# Side-chain changes in a minibinder against a HalOD1 domain

The target was the HalOD1 output domain-containing protein from Haloarculaceae.

Target sequence: MASESSRTPGGASGLDRADPGDVIEDVAQVEDGRTLYIAHHDVEEDGLTVTLSLALAAAADSSPTEFLPRFQEYVDPDALDRMFRPQPNGDLRKGGPFQLSIEEYDVEIFNTGRIEIRE

Starting binder sequence: SGEIEEAIERLRRFFYWWLERYAAGRAGGFDSAFGLVKRLFKILEAEIDRAAAEGEDPEEIEELRRELREAQETVERDYREERERQEAAAQ

Folding the sequences together gives this model.
């Protein structure tokens, strides 16, 4: 039976890239080859989609600048940033996690800033 | 080195690809794209610092720092000018 190797954080190559692995806090194997990547966005800051783009690029082992044009075919990134923008009174966004699918990735974004990416 | 120089050029191309589409009214996402470009320029700055600490040629390091600074300044200026242009047109 052929052994499967899990992808480790930090990727092997530094060529042509920003290092997207710096935003991934944890990587876990879930059932039968699916990988869970965990990233965190500071809810007191703008730019959720910057964190998300870096995390998705790390999961895909690709460049974040190549990924963002593809990302926008699934959701308007400025609209997503507005949805998670810090509120003046400090109230958190209500409801359960925001869910979206981008290509083969299932993404959940929690009001705490936790981002879960399943491939 | 050459990989960092290529990365700076890719970031510039990426930004101006978005700017052209946004200025033409064909795209959203311009603020998100600018935010990503800003973050990636900071990462490249850190990569230049690491290369310097690893002993790469000081003349190449200074050239990379100059190129990065010029790219950052140009991109930020053009972002502000486009936002000002759009705001004025909405009045």
């Amino acid at each position: 039976m052929a052994s499967e190797s899990s992808r480790t954080p930090g990727g092997a190559s530094g060529l042509d890239r920003a290092d997207p692995g710096d935003v991934i806090e944890d990587v876990a194997q879930v059932e039968d080859g699916r990988t869970l990547y965990i990233a965190h966005h500071d809810v007191e800051e703008d730019g959720l989609t910057v964190t998300l783009s870096l995390a998705l690029a790390a999961a895909a082992d690709s460049s974040p600048t190549e990924f963002l044009p593809r990302f926008q075919e699934y959701v308007d990134p400025d609209a997503l940033d507005r949805m998670f923008r810090p509120q003046p009174n400090g109230d958190l966004r209500k409801g359960g996690p925001f869910q979206l699918s981008i290509e083969e990735y299932d993404v959940e974004i929690f009001n705490t800033g936790r981002i879960e990416i399943r491939e | 080195s050459g990989e960092i120089e290529e990365a700076i050029e890719r970031l510039r191309r990426f930004f101006y690809w978005w700017l052209e589409r946004y200025a033409a009214g064909r795209a959203g996402g311009f603020d998100s794209a600018f935010g990503l470009v800003k973050r990636l320029f900071k990462i490249l700055e850190a990569e230049i610092d690491r290369a310097a600490a690893e002993g790469e040629d000081p003349e190449e390091i200074e050239e990379l720092r100059r190129e990065l600074r010029e790219a950052q300044e140009t991109v930020e200026r053009d972002y502000r000018e486009e936002r000002e242009r759009q705001e004025a047109a909405a009045q």

All structures and effects described here were predicted, and none was measured.

## Round 1: Gly29 to His, Arg39 to Met

Changing binder Gly29 to His and Arg39 to Met was predicted to impair binding severely against the starting design, the initial reference. Gly29, in a loop, had made a backbone hydrogen bond to target Asp78, while Arg39 in helix 2 had rested on target Val50 and Leu54. The variant could not be placed reliably, and neither change could be blamed individually.

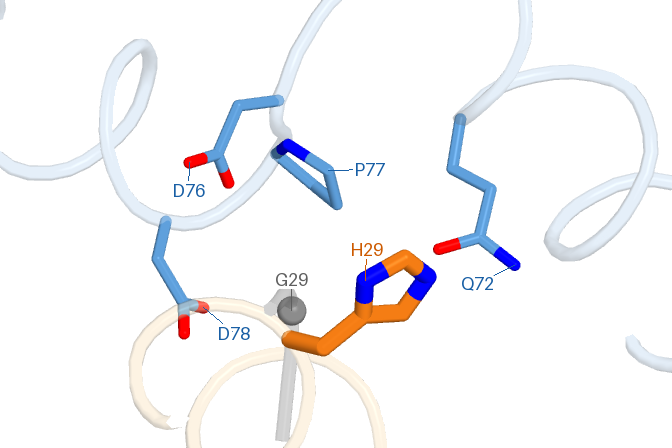
Gly29 to His, overlaid on the earlier pose near target Gln72, Asp76, Pro77 and Asp78, with the old side chain gray, the new one orange and target residues blue. Each close-up shows one of several predicted models, with close polar atoms joined by dashes; the discussion ignores those that don't recur across predictions.

## Round 2: Gly29 to Asp

With Gly29 changed to Asp, predicted binding was far weaker. No dependable pose emerged. Since His had also fared badly here, the loop may have needed glycine's flexibility, and Asp may additionally have been repelled by target Asp78.

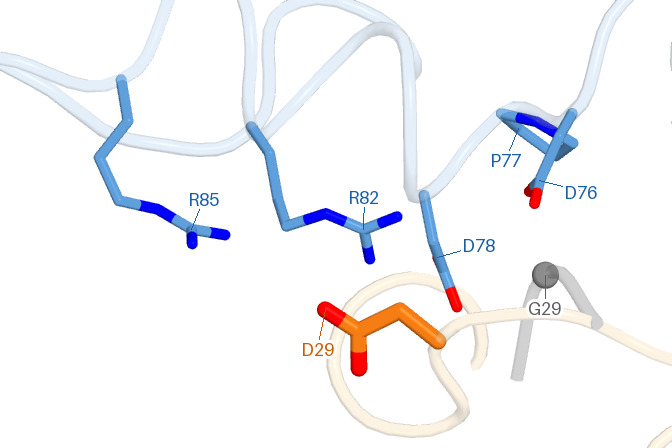
Gly29 to Asp, overlaid on the earlier pose near target Asp76, Asp78 and Arg82.

## Round 3: Leu36 to Phe

Leu36 to Phe, in helix 2, scored far below the reference. The leucine had nestled among target Ser53, Leu54, Pro64 and Leu68, whereas the variant's position was uncertain. A rigid aromatic ring probably fitted this largely nonpolar patch poorly.

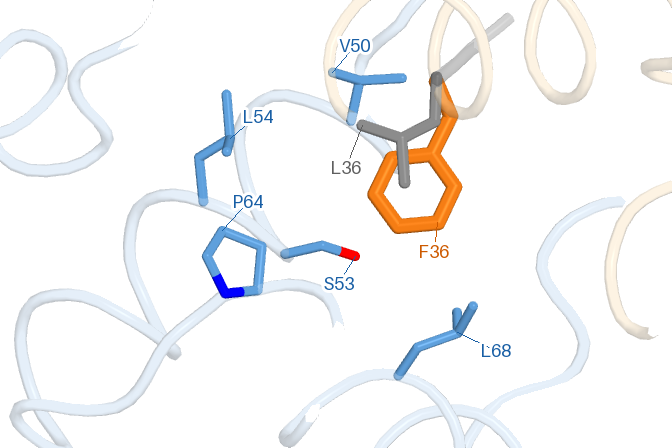
Leu36 to Phe beside target Ser53, Leu54, Pro64 and Leu68.

## Round 4: Ser32 to Pro, Leu40 to Phe

Changing Ser32 to Pro and Leu40 to Phe, both in helix 2, left predicted binding much weaker. Ser32 had hydrogen-bonded to target Thr49, Pro77, Asp78 and Asp81, and Leu40 had touched target Pro64. No reliable complex resulted. Proline lacks both a hydroxyl and a backbone NH, which may have mattered, although the bulkier Phe40 could also have contributed.

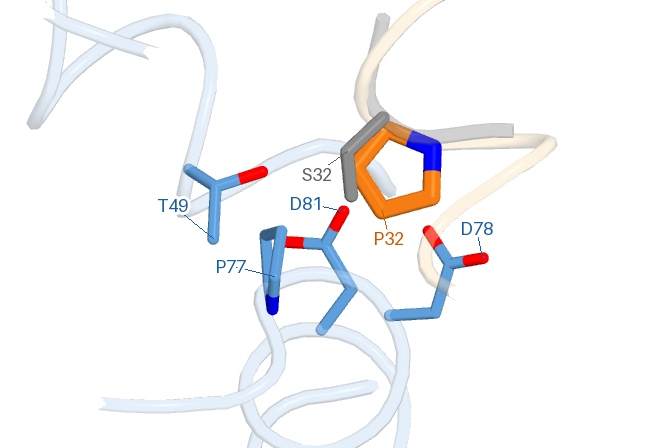
Ser32 to Pro, overlaid on the earlier pose near target Thr49, Pro77, Asp78 and Asp81.

## Round 5: Glu47 to Tyr

Glu47 to Tyr, further along helix 2, was predicted to improve binding, and the variant became the reference. The glutamate had only grazed target Arg17 and Ala18. Tyrosine hydrogen-bonded to target Asp19 and lay against Pro20, plausibly because it offered a donor for the acid and a flat ring for the proline. The binder shifted: its Ile43 moved from target Ala18 to Gly21, its Ala46 reached target Pro20, and its Arg50 bonded to the backbone of target Ala18.

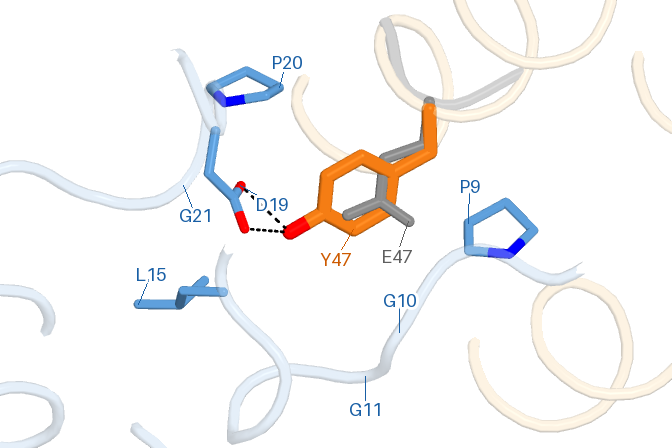
Glu47 to Tyr near target Asp19, Pro20 and Gly21, with the old binder overlaid on the new pose.

## Round 6: Ser32 to His

Ser32 to His scored far below the new reference. Serine had sat against target Pro77 within a hydrogen-bond network involving target Thr49, Asp78 and Asp81, but the variant found no convincing placement. Histidine can also form hydrogen bonds, so its bulk was the likelier obstacle.

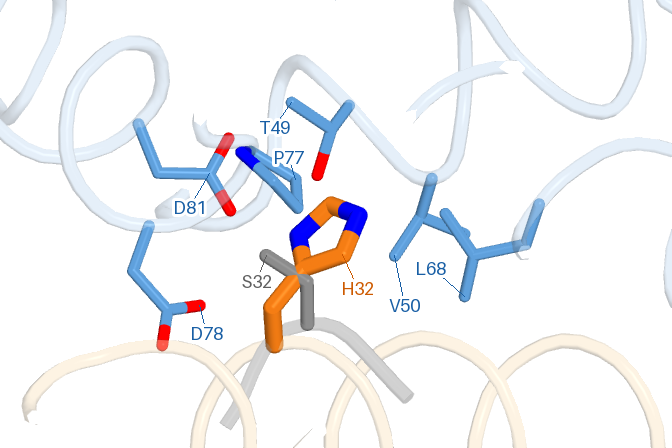
Ser32 to His, overlaid on the earlier pose near target Thr49, Pro77, Asp78 and Asp81.

## Round 7: Leu36 to Ala, Glu56 to Asp

Together, Leu36 to Ala and Glu56 to Asp were predicted to impair binding greatly. Leu36 had contacted target Val50, Leu54, Pro64 and Leu68, while alanine merely brushed Val50. Binder loop position 56 made no persistent contact in either form. The pose moved, and binder Phe14 and Trp18 lost contact with target Pro69. An underfilled patch at position 36 was the likelier cause, though the changes were not separated.

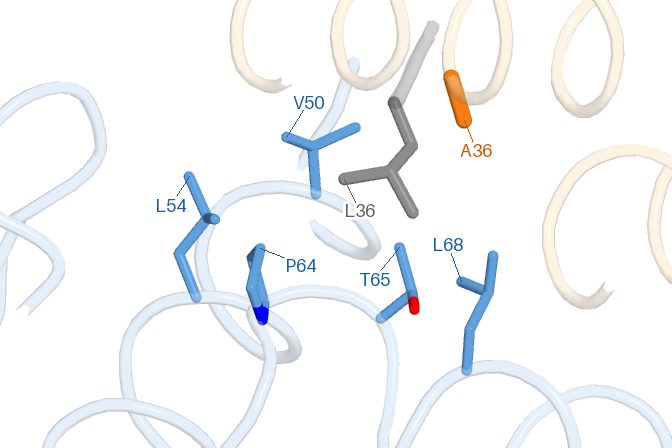
Leu36 to Ala beside target Val50, Leu54, Pro64 and Leu68.

## Round 8: Trp17 to Phe

Predicted binding was stronger after Trp17 was changed to Phe in helix 1, and this change was carried forward. Tryptophan had leaned on target Pro69, whereas phenylalanine met target Gln72. In the shifted pose, binder Ala7 and Arg10 reached target Thr65, the arginine forming a hydrogen bond, while binder Phe14 and Trp18 gave up some packing. The smaller ring may have let the helix settle more favorably.

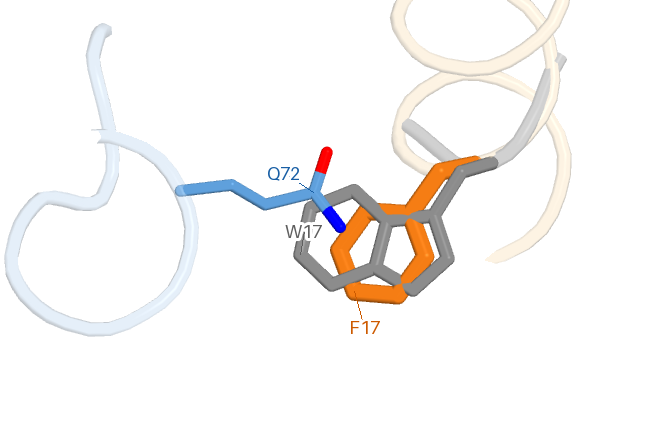
Trp17 to Phe near target Gln72, with the old binder overlaid on the new pose.

## Round 9: Arg10 to Lys, Arg39 to Ile

The pairing of Arg10 to Lys with Arg39 to Ile scored far below the reference. Arg10 had hydrogen-bonded to target Thr65 and touched Glu66, and Arg39 had by then formed a salt bridge with target Asp46 while resting on Val50. The variant had no trustworthy pose. Lysine kept the charge but offered fewer donor groups, and isoleucine removed the charge, so either could have been responsible.

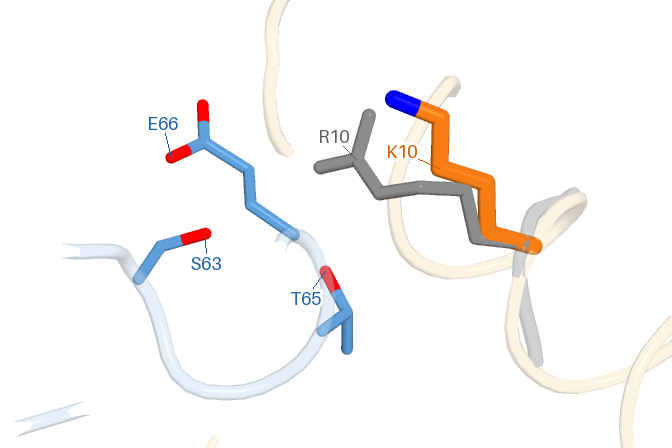
Arg10 to Lys, overlaid on the earlier pose near target Ser63, Thr65 and Glu66.

## Round 10: Ser32 to Ala

Ser32 to Ala was predicted to impair binding, though less than the earlier changes at this position. Alanine kept the packing against target Pro77, Asp78 and Asp81 and the backbone bond to Asp78, but lost the hydrogen bond to Asp81. Binder Trp18 also left target Gln72. Small size apparently preserved the fit, with the serine hydroxyl adding a useful bond.

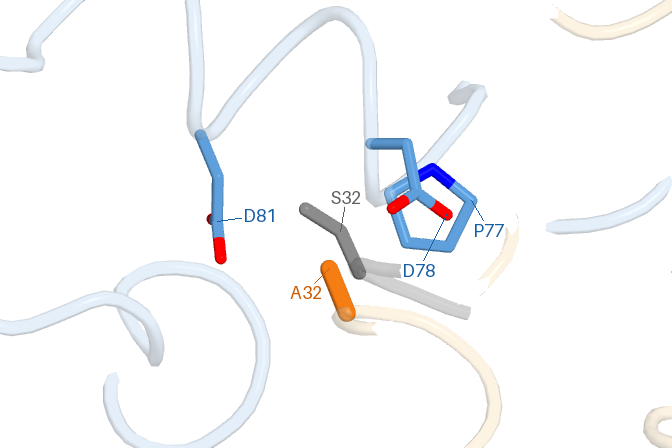
Ser32 to Ala beside target Pro77, Asp78 and Asp81.

## Round 11: Ser32 to Lys, Leu36 to Gln

With Ser32 changed to Lys and Leu36 to Gln, predicted binding was far weaker. Ser32 had bonded to target Asp78 and Asp81, Leu36 had lain against target Val50 and Ser53, and the variant could not be positioned with confidence. Lysine may have been too long despite its complementary charge, or glutamine too polar for its surroundings.

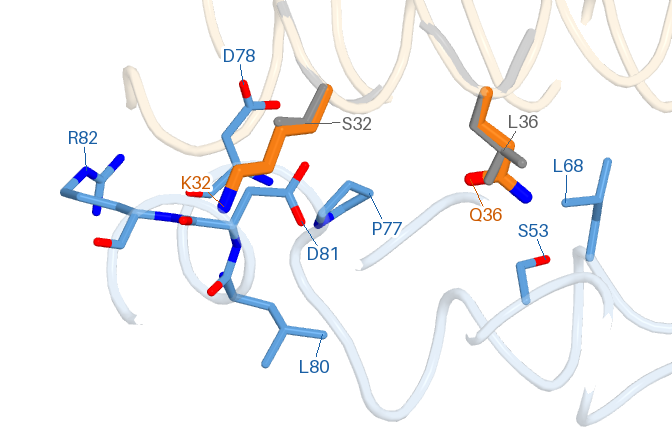
Ser32 to Lys and Leu36 to Gln, overlaid on the earlier pose near target Ser53, Leu68, Asp78 and Asp81.

## Round 12: Asp31 to Leu

Asp31 to Leu, at the start of helix 2, scored far below the reference. Position 31 lost its backbone hydrogen bond to target Asp78, although binder Gly29 gained one, and binder Trp18, Ser32 and Ala33 lost packing contacts. Aspartate often caps the start of a helix, so it may have held the backbone in shape, outweighing any repulsion from target Asp78.

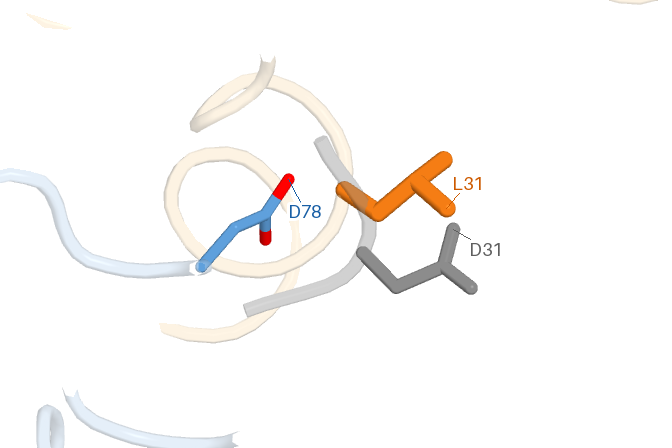
Asp31 to Leu beside target Asp78.

## Round 13: Phe17 to Trp, Ala27 to Arg

Changing Phe17 to Trp and loop residue Ala27 to Arg was predicted to impair binding substantially. Position 17 moved from target Gln72 back to Pro69, and Arg27 reached Gln72, whereas alanine had only skimmed target Asp76. As the pose shifted, binder Ala7 lost its contact and Arg10 its hydrogen bond with target Thr65. This resembled a reversal of round 8, but a contribution from Arg27 could not be excluded.

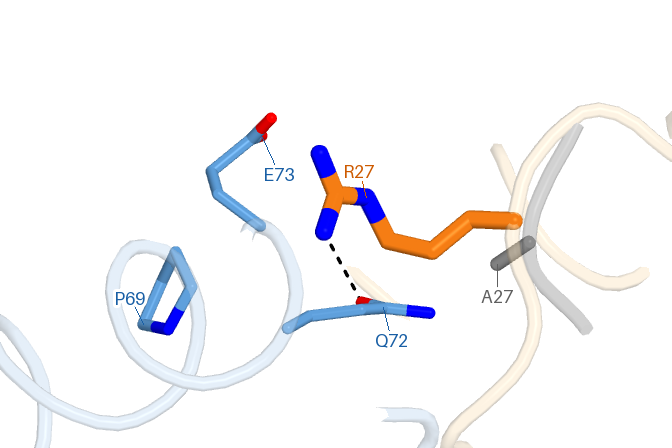
Ala27 to Arg near target Pro69, Gln72 and Glu73, with the old binder overlaid on the new pose.

## Round 14: Arg39 to Glu

Arg39 to Glu made predicted binding much weaker. Glutamate still touched target Val50, but the salt bridge to target Asp46 disappeared. Binder Arg10 and Ala33 also lost their hydrogen bonds to target Thr65 and Asp78, respectively. This acidic neighborhood probably favored a positive side chain, consistent with the poor results of the pairs containing Met39 and Ile39.

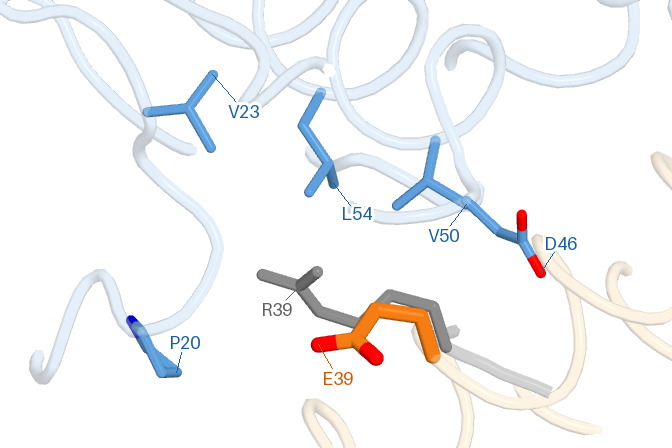
Arg39 to Glu beside target Asp46, Val50 and Leu54.

## Round 15: Gly28 to Glu, Leu40 to Val

Gly28 to Glu with Leu40 to Val scored above the reference and replaced it. In the loop, Gly28 had hardly reached target Arg82. Glutamate formed a salt bridge with it, made a backbone hydrogen bond to target Asp76 and lay against Asp76, Asp78 and Ala79. Position 40 traded packing on target Leu68 for slight contact with Pro64 and Thr65. Binder Trp18 gained target Val75, while binder Arg39 lost its salt bridge. The new loop contacts offered the readiest explanation, but neither change was tested alone.

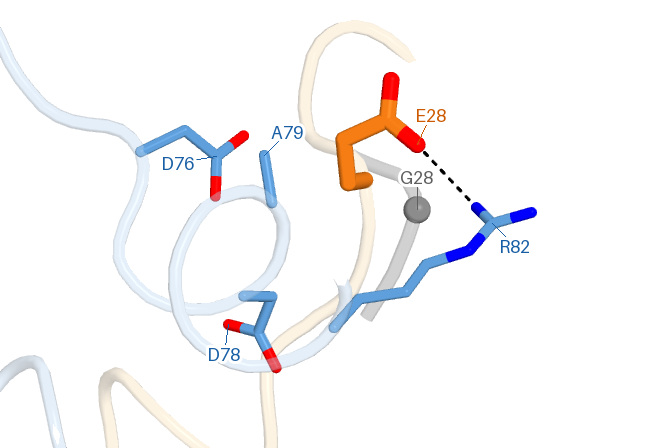
Gly28 to Glu beside target Asp76, Asp78, Ala79 and Arg82.

## Round 16: Phe17 to Trp

Phe17 to Trp, this time alone, scored far below the reference. Both rings rested on target Gln72, but with tryptophan, binder Glu28 lost its backbone bond to target Asp76 and its packing on Asp76 and Asp78. New contacts, including the restored salt bridge from binder Arg39 to target Asp46, did not compensate. The larger ring may have disturbed how the loop sat on the target.

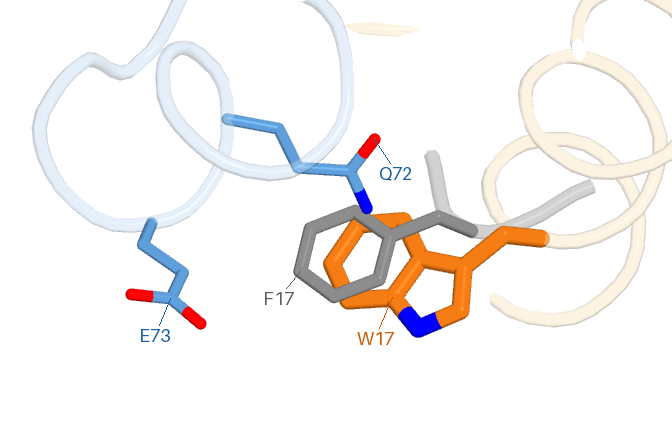
Phe17 to Trp beside target Gln72 and Glu73.

## The resulting design

The best design came from round 15 and combined Trp17 to Phe, Gly28 to Glu, Leu40 to Val and Glu47 to Tyr. Its interface was modelled with confidence, and its predicted binding was far stronger than that of the starting design.

Final binder sequence: SGEIEEAIERLRRFFYFWLERYAAGRAEGFDSAFGLVKRVFKILEAYIDRAAAEGEDPEEIEELRRELREAQETVERDYREERERQEAAAQ

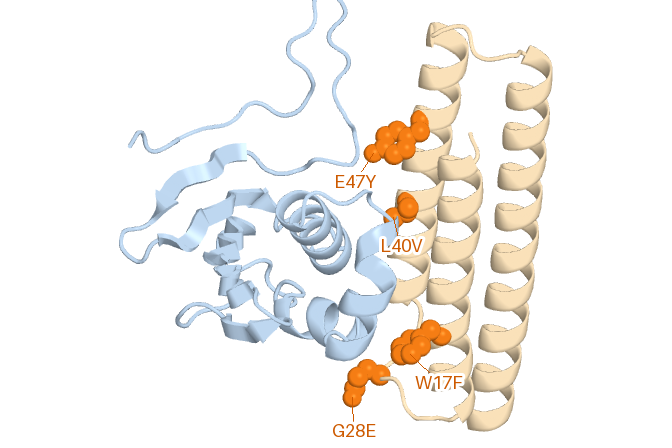
The whole final complex, with the target pale blue, the binder pale orange and side chains that differ from the start as orange spheres.

## What the predictions favored

The predictions favored a binder whose backbone at positions 30 to 33 hydrogen-bonded to target Asp78. Around this anchor they preferred Gly29, Asp31 and the small, hydroxyl-bearing Ser32. Glu28 paired with target Arg82, although its benefit was seen only together with Val40.

Along binder helix 2, they favored a medium-sized aliphatic Leu36 against target Thr49 and Val50, a positive Arg39, and Tyr47 against target Asp19 and Pro20, with binder Ile43 packed nearby. On helix 1, Phe14, Phe17 and Trp18 gathered around target Gln72, and Arg10 bonded to target Thr65.

The binder changes to avoid, on these predictions, were Trp at 17, replacement of Gly29, Leu at 31, bulk or loss of the hydroxyl at 32, an aromatic ring or probably a much smaller residue at 36, and an acid at 39.